# Fitting an antibody to the loops and helix of RSH1

The starting design is an antibody Fv that sits across several loops and a short helix of its target, a segment of the putative chloroplastic GTP diphosphokinase RSH1 from Pentapetalae. Nothing here is measured in a lab: the structures and all effects on binding are computed.

Target sequence: MSSREFVDTITRDLLGSRVFVFTPGGEIKHLPKGATVIDYAYMIHTEIGNKMVAAKVNGNLVSPLHVLANAEVVEIITYNIVY

Starting design: VH: EVQLVESGGGLIQPGGSLRLSCAASGLNFEKNTYSWVRQAPGKGLEWVSVIFYLGNTGYADSVKGRFTISRDNSKNTLYLQMNSLRAEDTAVYYCARLGEYDQSWGQGTLVTVSS VL: DIQMTQSPSSLSASVGDRVTITCQASQDISKLLNWYQQKPGKAPKLLIYDASNLQTGVPSRFSGSGSGTDFTFTISSLQPEDIATYYCQQTIGLPGTFGQGTRLEIK

The predicted pose of the binder on its target:
Amino acid sequence: MSSREFVDTITRDLLGSRVFVFTPGGEIKHLPKGATVIDYAYMIHTEIGNKMVAAKVNGNLVSPLHVLANAEVVEIITYNIVY
Amino acid sequence: EVQLVESGGGLIQPGGSLRLSCAASGLNFEKNTYSWVRQAPGKGLEWVSVIFYLGNTGYADSVKGRFTISRDNSKNTLYLQMNSLRAEDTAVYYCARLGEYDQSWGQGTLVTVSS
Amino acid sequence: DIQMTQSPSSLSASVGDRVTITCQASQDISKLLNWYQQKPGKAPKLLIYDASNLQTGVPSRFSGSGSGTDFTFTISSLQPEDIATYYCQQTIGLPGTFGQGTRLEIK
């Protein structure tokens, strides 16, 4: 294994430890791989996590336990929203 | 093989406190989300509390302010601290890893709150 | 708070019968509904997730359908080992709420 191959392998492992998602406005957010939508809500802001009542991923309602995947569009719905 | 084993249940008087433990094995404990679910004798299931991978927590309204979920990653152990216990808290308490698509449950530990 | 109502509360059926249990949510939960089997003295076991998806290792006689507020769980041909209480659970909220359960017995 060459030094370059070793570095590339380590880099891929480190990049594989993160997941990225989009806000509805198109902003990119990064989290550890395995993070859920509720983890995402709290990363945005503690108050948003505390007020979350639902989440949408790519326009579809998901469980708070939904594990994020790369390139998902994540919308957090807070308790000031009726329905 | 994933195993979850609860302990710490018993008989306690109203107003008392009790701490439940859940020892986990066969998984990467730190990188998982865990829940407590309880079942009163002869009754249905009630989700009590959750601790997420990144440390955030959630509680049922019936226990909020009285119960605290926590974990110790170095001991692969989940906890439920129960304070100000009431008769309606009498139940079998299960610890569980409740993923969307795969789940692991312990065998349960009985908590009885009675005079 | 989202309430889940199961029907019937109990039922008795013969081996080979088709068994149907329903679950109604107090509001639209999309397809975010699980079905569990709980045998006496045991922890619940996930059978069906997201209304209709069969969990790995669960026999094909079990199925689920529905979306929105009305959901159905079916055992196509009842077997003796299916004696249990069955629960639905909404998974849109945190924590999710369970139906009251349906006790299934063999005649």

Antibody residues carry H: for the heavy chain or L: for the light chain, and unprefixed residues belong to the target. Numbering is sequential along each chain.

CDR-H2 lies against the helix and the loop before it. H:F52 rests on T36, I38 and L65, H:Y53 on P32 and G34, and H:N56 on Y42. H:L54 meets P32 and D39, with a backbone hydrogen bond to D39. The light chain follows the loop from L61 to P64, while H:E100 reaches H66.

## CDR-H2 and the light-chain loops

What happens when H:N56L in CDR-H2 is paired with L:L94V in CDR-L3? The design is predicted to bind far worse, so the start remains the baseline. The asparagine lies against Y42 and the leucine against P64, but with both replaced the antibody cannot be placed reliably. Either the lost polar group or the shorter, branched valine could be responsible.

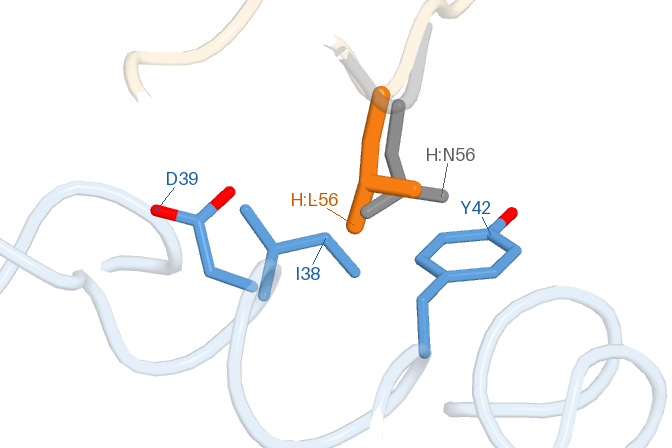
H:N56L near target residues I38, D39 and Y42, with the old side chain gray, the new one orange and the target's residues blue. Throughout, dashed lines are the polar contacts of just the one model drawn; a bond that most other predictions lack is treated as absent in the text.

How does L:L94P fare alone? The predicted effect is strongly positive, and this becomes the baseline. Where leucine rests on P64, proline only grazes Y42. Elsewhere, H:T33 gains L65, H:F52 trades T36 for Y42, and H:Y53 forms a hydrogen bond to the K33 backbone, while H:W47 loses L65 and L:L32 loses L61. Proline restricts the backbone, so it may shape CDR-L3 in a way that seats the heavy chain better.

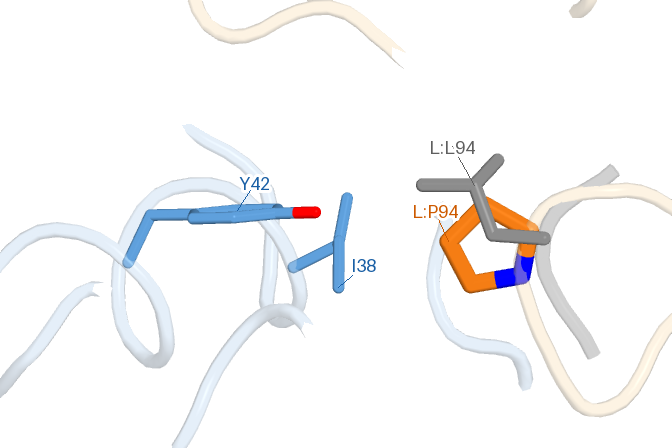
L:L94P beside I38 and Y42, with the old binder laid onto the new pose.

What does H:L54H do in CDR-H2? Predicted binding is much worse, and the mutation is dropped. Leucine fits against P32 and D39, with its backbone bonded to D39, whereas the histidine design has no dependable binding mode. A rigid, polar ring probably suits this spot less well than an aliphatic side chain.

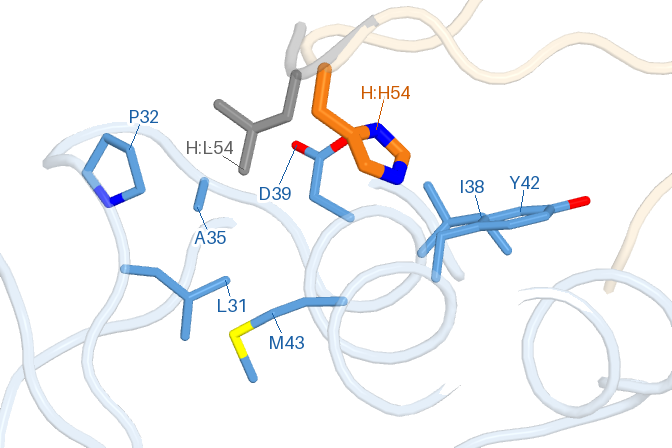
H:L54H among target residues including P32, A35, D39 and Y42.

And H:L54G, together with L:S30H in CDR-L1? This pair has a large negative predicted effect and is set aside. The model is unsure where the antibody sits, leaving no new contacts to read. Glycine removes the side chain that covers P32 and loosens the backbone bonded to D39. That is a plausible cause, though histidine in place of L:S30, which just brushes L61, may contribute.

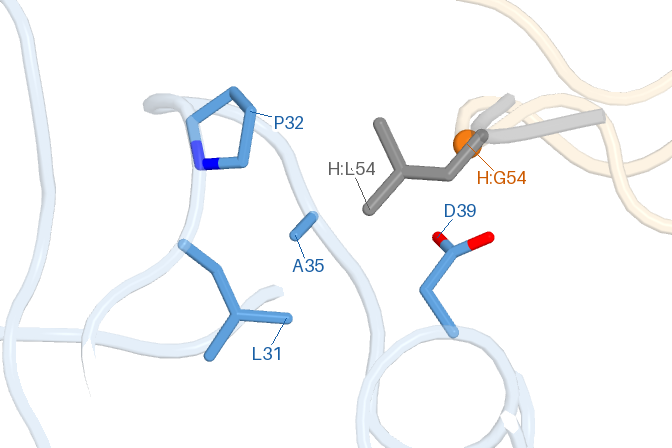
H:L54G near L31, P32, A35 and D39, with the variant laid onto the earlier design's pose.

What comes of H:Y53L in CDR-H2 with H:G99D in CDR-H3? The design is predicted to bind far worse, and the baseline holds. Leucine keeps G34 and A35 and adds P32 and a backbone hydrogen bond to D39, but the tyrosine's bond to K33 is gone. Aspartate skims V67 where glycine skims L65. The antibody also shifts, gaining some contacts but pulling H:F52 off Y42, and H:T33 and H:E100 off L65. The missing tyrosine or a charge beside nonpolar residues could explain the cost.

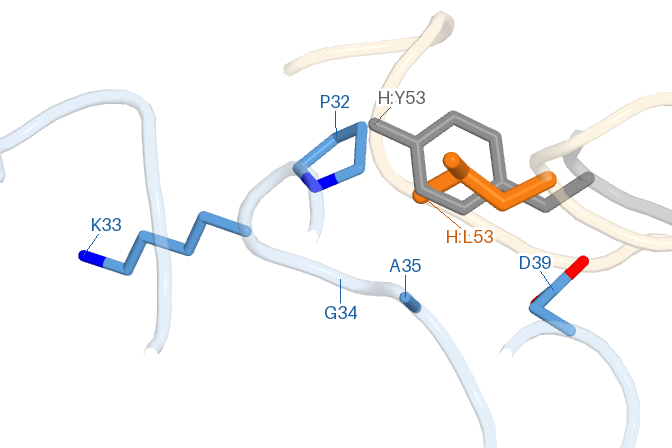
H:Y53L beside P32, K33, G34, A35 and D39.

How about L:S30I in CDR-L1 with L:G93R in CDR-L3? The predicted effect is strongly negative, so neither is kept. Isoleucine turns a faint contact with L61 into firmer ones with A54 and L61. Arginine replaces a glycine with no steady partner and only grazes M52, V53 and Y79. Accommodating this long, charged side chain may cost more than the isoleucine offers, but their effects are not separated.

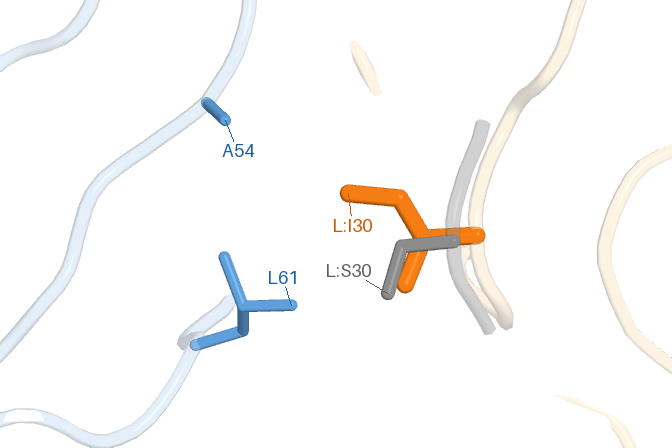
L:S30I next to A54 and L61.

## Around I38, Y42 and the L61–V67 loop

What follows from H:F52Y in CDR-H2 and L:G93S in CDR-L3? This design is predicted to bind better, and both mutations enter the baseline. Tyrosine keeps the phenylalanine's contacts with I38 and Y42 and adds L65. Serine, unlike glycine, settles against V53 and hydrogen-bonds to its backbone. Nearby, L:L32 moves from S63 to L61 and V62, and L:I92 from V53 to A54. Both mutations add a hydroxyl with little extra bulk, and either may improve the fit.

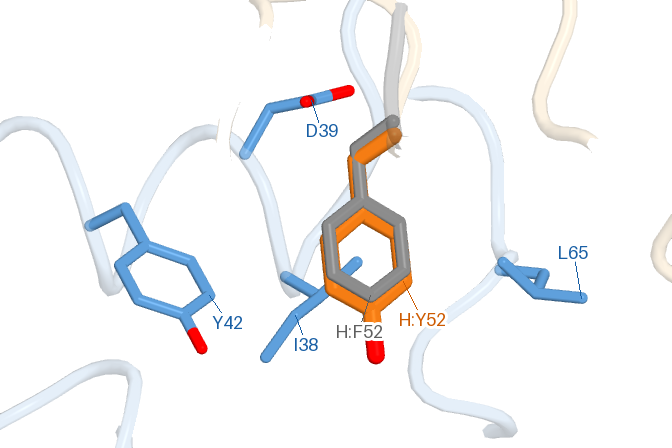
H:F52Y with I38, D39, Y42 and L65.

Where do H:L98E in CDR-H3 and L:L32F in CDR-L1 lead? Their predicted effect is positive, and both are carried forward. Phenylalanine keeps the leucine's contacts with L61 and V62 and extends to S63, suggesting that a broad ring covers this loop well. Glutamate, like the leucine it replaces, makes only slight contact with L65. The gain comes even though L:I92 loses L61 and L:S93 loses its hydrogen bond, and it cannot be assigned to either mutation alone.

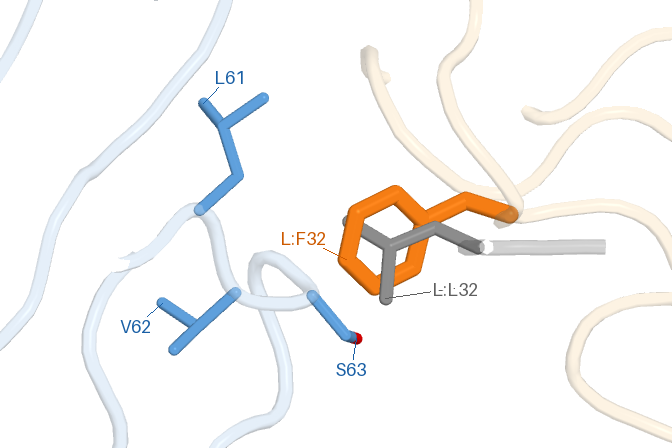
L:L32F alongside L61, V62 and S63.

## CDR-H3 and the K33 loop

What if H:K31Y in CDR-H1 is combined with H:G99W in CDR-H3? Binding is predicted to be far worse, and the baseline is unchanged. Lysine hydrogen-bonds to the K33 backbone, whereas tyrosine merely brushes that residue. Tryptophan swaps the glycine's faint contact with L65 for an equally faint one with V67. H:E98 closes on L65, but H:E100 leaves L65 and H66 for V67. The rings seem to disturb existing interactions while adding little of their own.

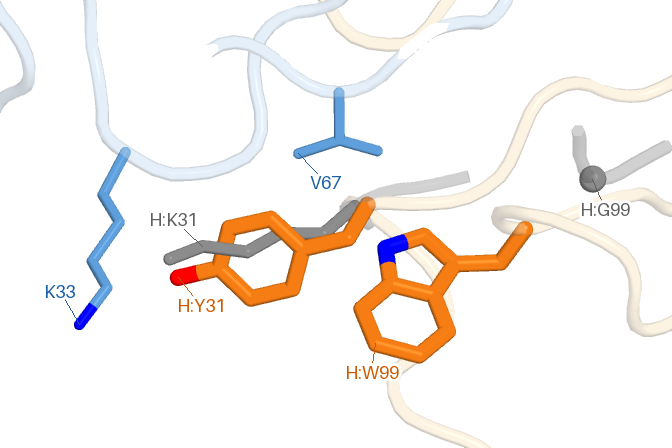
H:K31Y and H:G99W with K33 and V67.

How does CDR-H3 respond to H:E98N? The predicted effect is large and negative, so glutamate stays. Both side chains hardly reach L65, yet the antibody shifts on the target. Glutamate's charge or length may help organize the loop, but the contacts do not explain the result.

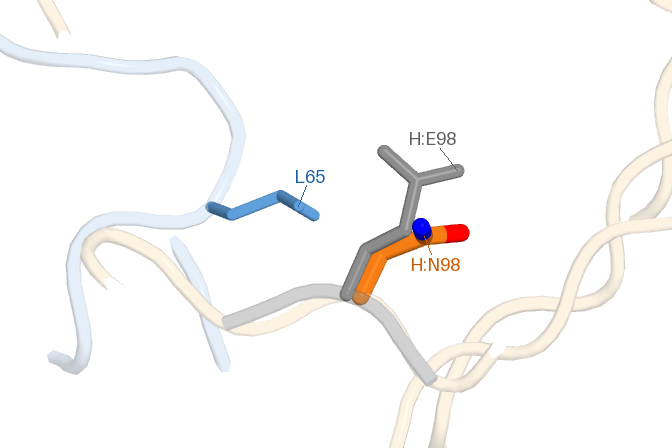
H:E98N near L65.

What about H:Y53K in CDR-H2 with H:E100L in CDR-H3? The pair is predicted to bind much worse and is discarded. Tyrosine covers P32, G34 and A35 and bonds to the K33 backbone, while lysine bonds to the G34 backbone and leans on T36. Glutamate spans S63, L65 and H66, with a hydrogen bond to H66, but leucine retains only L65. H:Y52 also loses L65. The light chain regains its L:I92 contact with L61 and its L:S93 bond to V53, apparently too little to compensate.

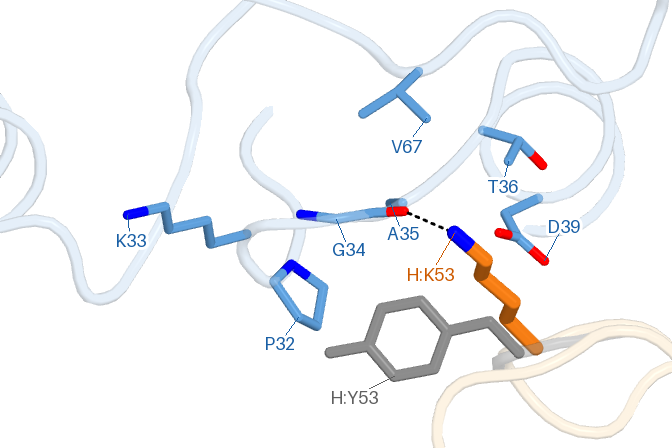
H:Y53K beside target residues including P32, K33, G34, A35 and T36.

## CDR-L3 and the helix-facing side of CDR-H2

What do the neighboring CDR-L3 mutations L:T91E and L:I92Y do? Their predicted effect is strongly negative, and neither is retained. In the baseline, threonine lightly contacts S63 and P64, and isoleucine sits on A54. The mutated antibody has no trustworthy placement. Both replacements are larger and one is charged, so crowding or a buried charge is a possible cause.

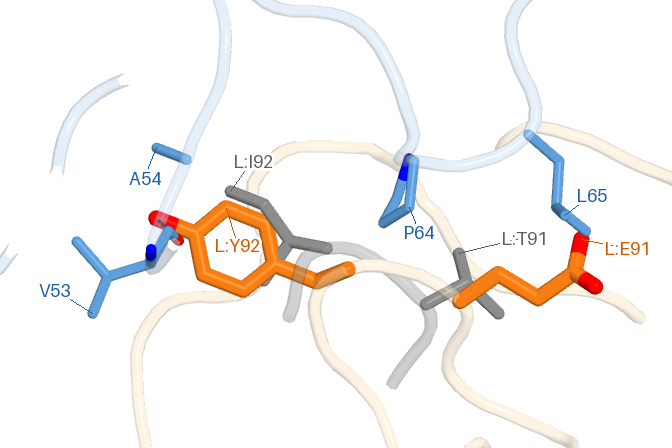
L:I92Y and L:T91E with V53, A54, P64 and L65.

How does H:Y52L in CDR-H2 compare? It is predicted to bind far worse, leaving the baseline intact. Tyrosine bridges I38, Y42 and L65, while the leucine design yields no convincing complex. Hydrophobicity alone seems insufficient here, perhaps because leucine lacks the ring's reach and flat face.

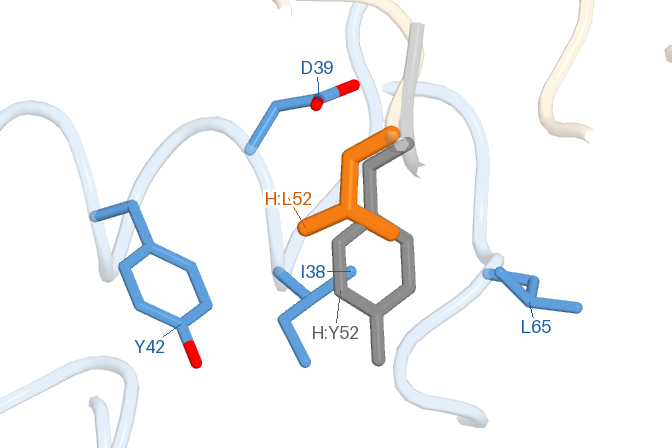
H:Y52L near I38, D39, Y42 and L65.

And H:Y52F, which restores the starting residue? Predicted binding is much worse, so tyrosine is kept. Phenylalanine meets I38, Y42 and L65 just as tyrosine does, although L:S93 slips off V53. This comparison isolates the hydroxyl and shows that the prediction favors it in this background, but the residue's own contacts do not reveal why.

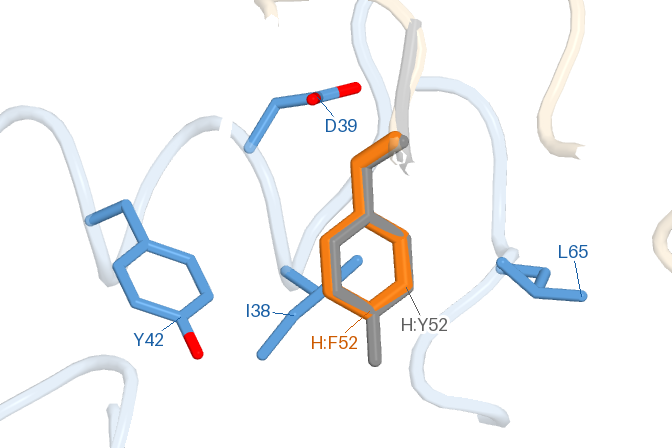
H:Y52F near I38, D39, Y42 and L65.

What happens when CDR-H2 takes both H:Y52K and H:L54Q? The predicted effect is heavily negative, and the baseline stands. The tyrosine on I38, Y42 and L65 and the leucine on P32 and D39 give way to flexible, polar side chains, and no reliable arrangement emerges. Lysine and glutamine are costly to take out of water, which may make them poor partners for this largely nonpolar surface.

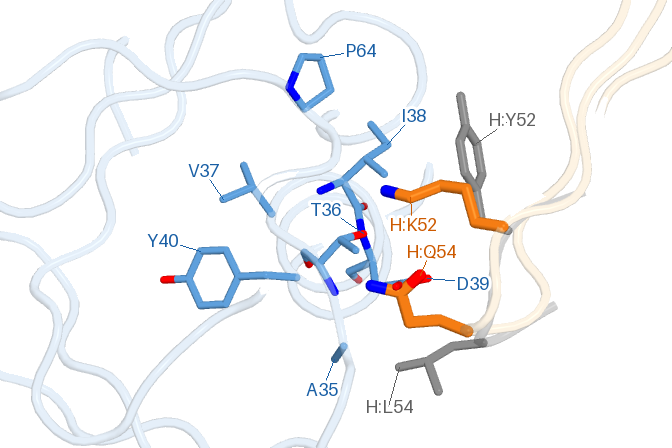
H:Y52K and H:L54Q near target residues including T36, I38, D39 and P64, with the variant laid onto the earlier design's pose.

## The whole interface

The best design carries H:F52Y, H:L98E, L:L32F, L:G93S and L:L94P. It is predicted to bind far better than the start, and its interface is modelled with confidence.

Final design: VH: EVQLVESGGGLIQPGGSLRLSCAASGLNFEKNTYSWVRQAPGKGLEWVSVIYYLGNTGYADSVKGRFTISRDNSKNTLYLQMNSLRAEDTAVYYCAREGEYDQSWGQGTLVTVSS VL: DIQMTQSPSSLSASVGDRVTITCQASQDISKFLNWYQQKPGKAPKLLIYDASNLQTGVPSRFSGSGSGTDFTFTISSLQPEDIATYYCQQTISPPGTFGQGTRLEIK

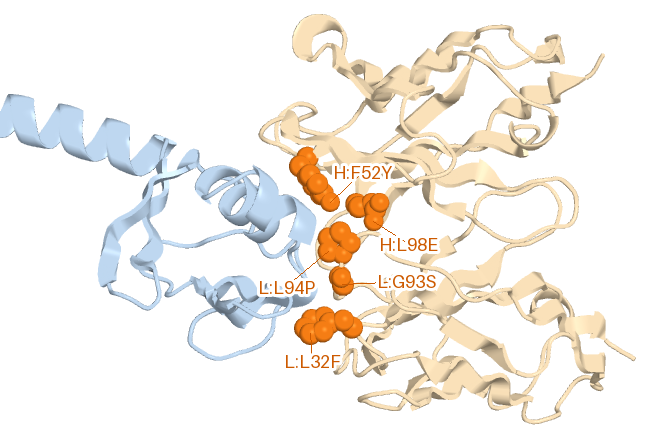
The whole final complex, with the target pale blue, the binder pale orange and the side chains that differ from the start as orange spheres.

On the heavy chain, the predictions favor tyrosine at H:52 across I38, Y42 and L65, and leucine at H:54 against P32 and D39. Glutamate is preferred to asparagine at H:98, despite little direct contact. H:K31 and H:Y53 supply hydrogen bonds to the K33 backbone, H:E100 bonds to H66, and H:N56 rests on Y42. These look worth keeping, though each is changed only as part of a pair.

On the light chain, the clearest predicted preference is proline at L:94, which ends up against P64. Paired mutations also support an aromatic ring at L:32 over L61 to S63, a small polar residue at L:93 beside V53, and isoleucine at L:92 on A54.

The predictions disfavor losing the ring or hydroxyl at H:52, putting glycine or polar side chains at H:54, and designs that add bulk or charge at H:99 or L:91 to L:93. Overall, they favor close nonpolar packing on the helix and loops, edged by hydrogen bonds to the target's backbone and H66.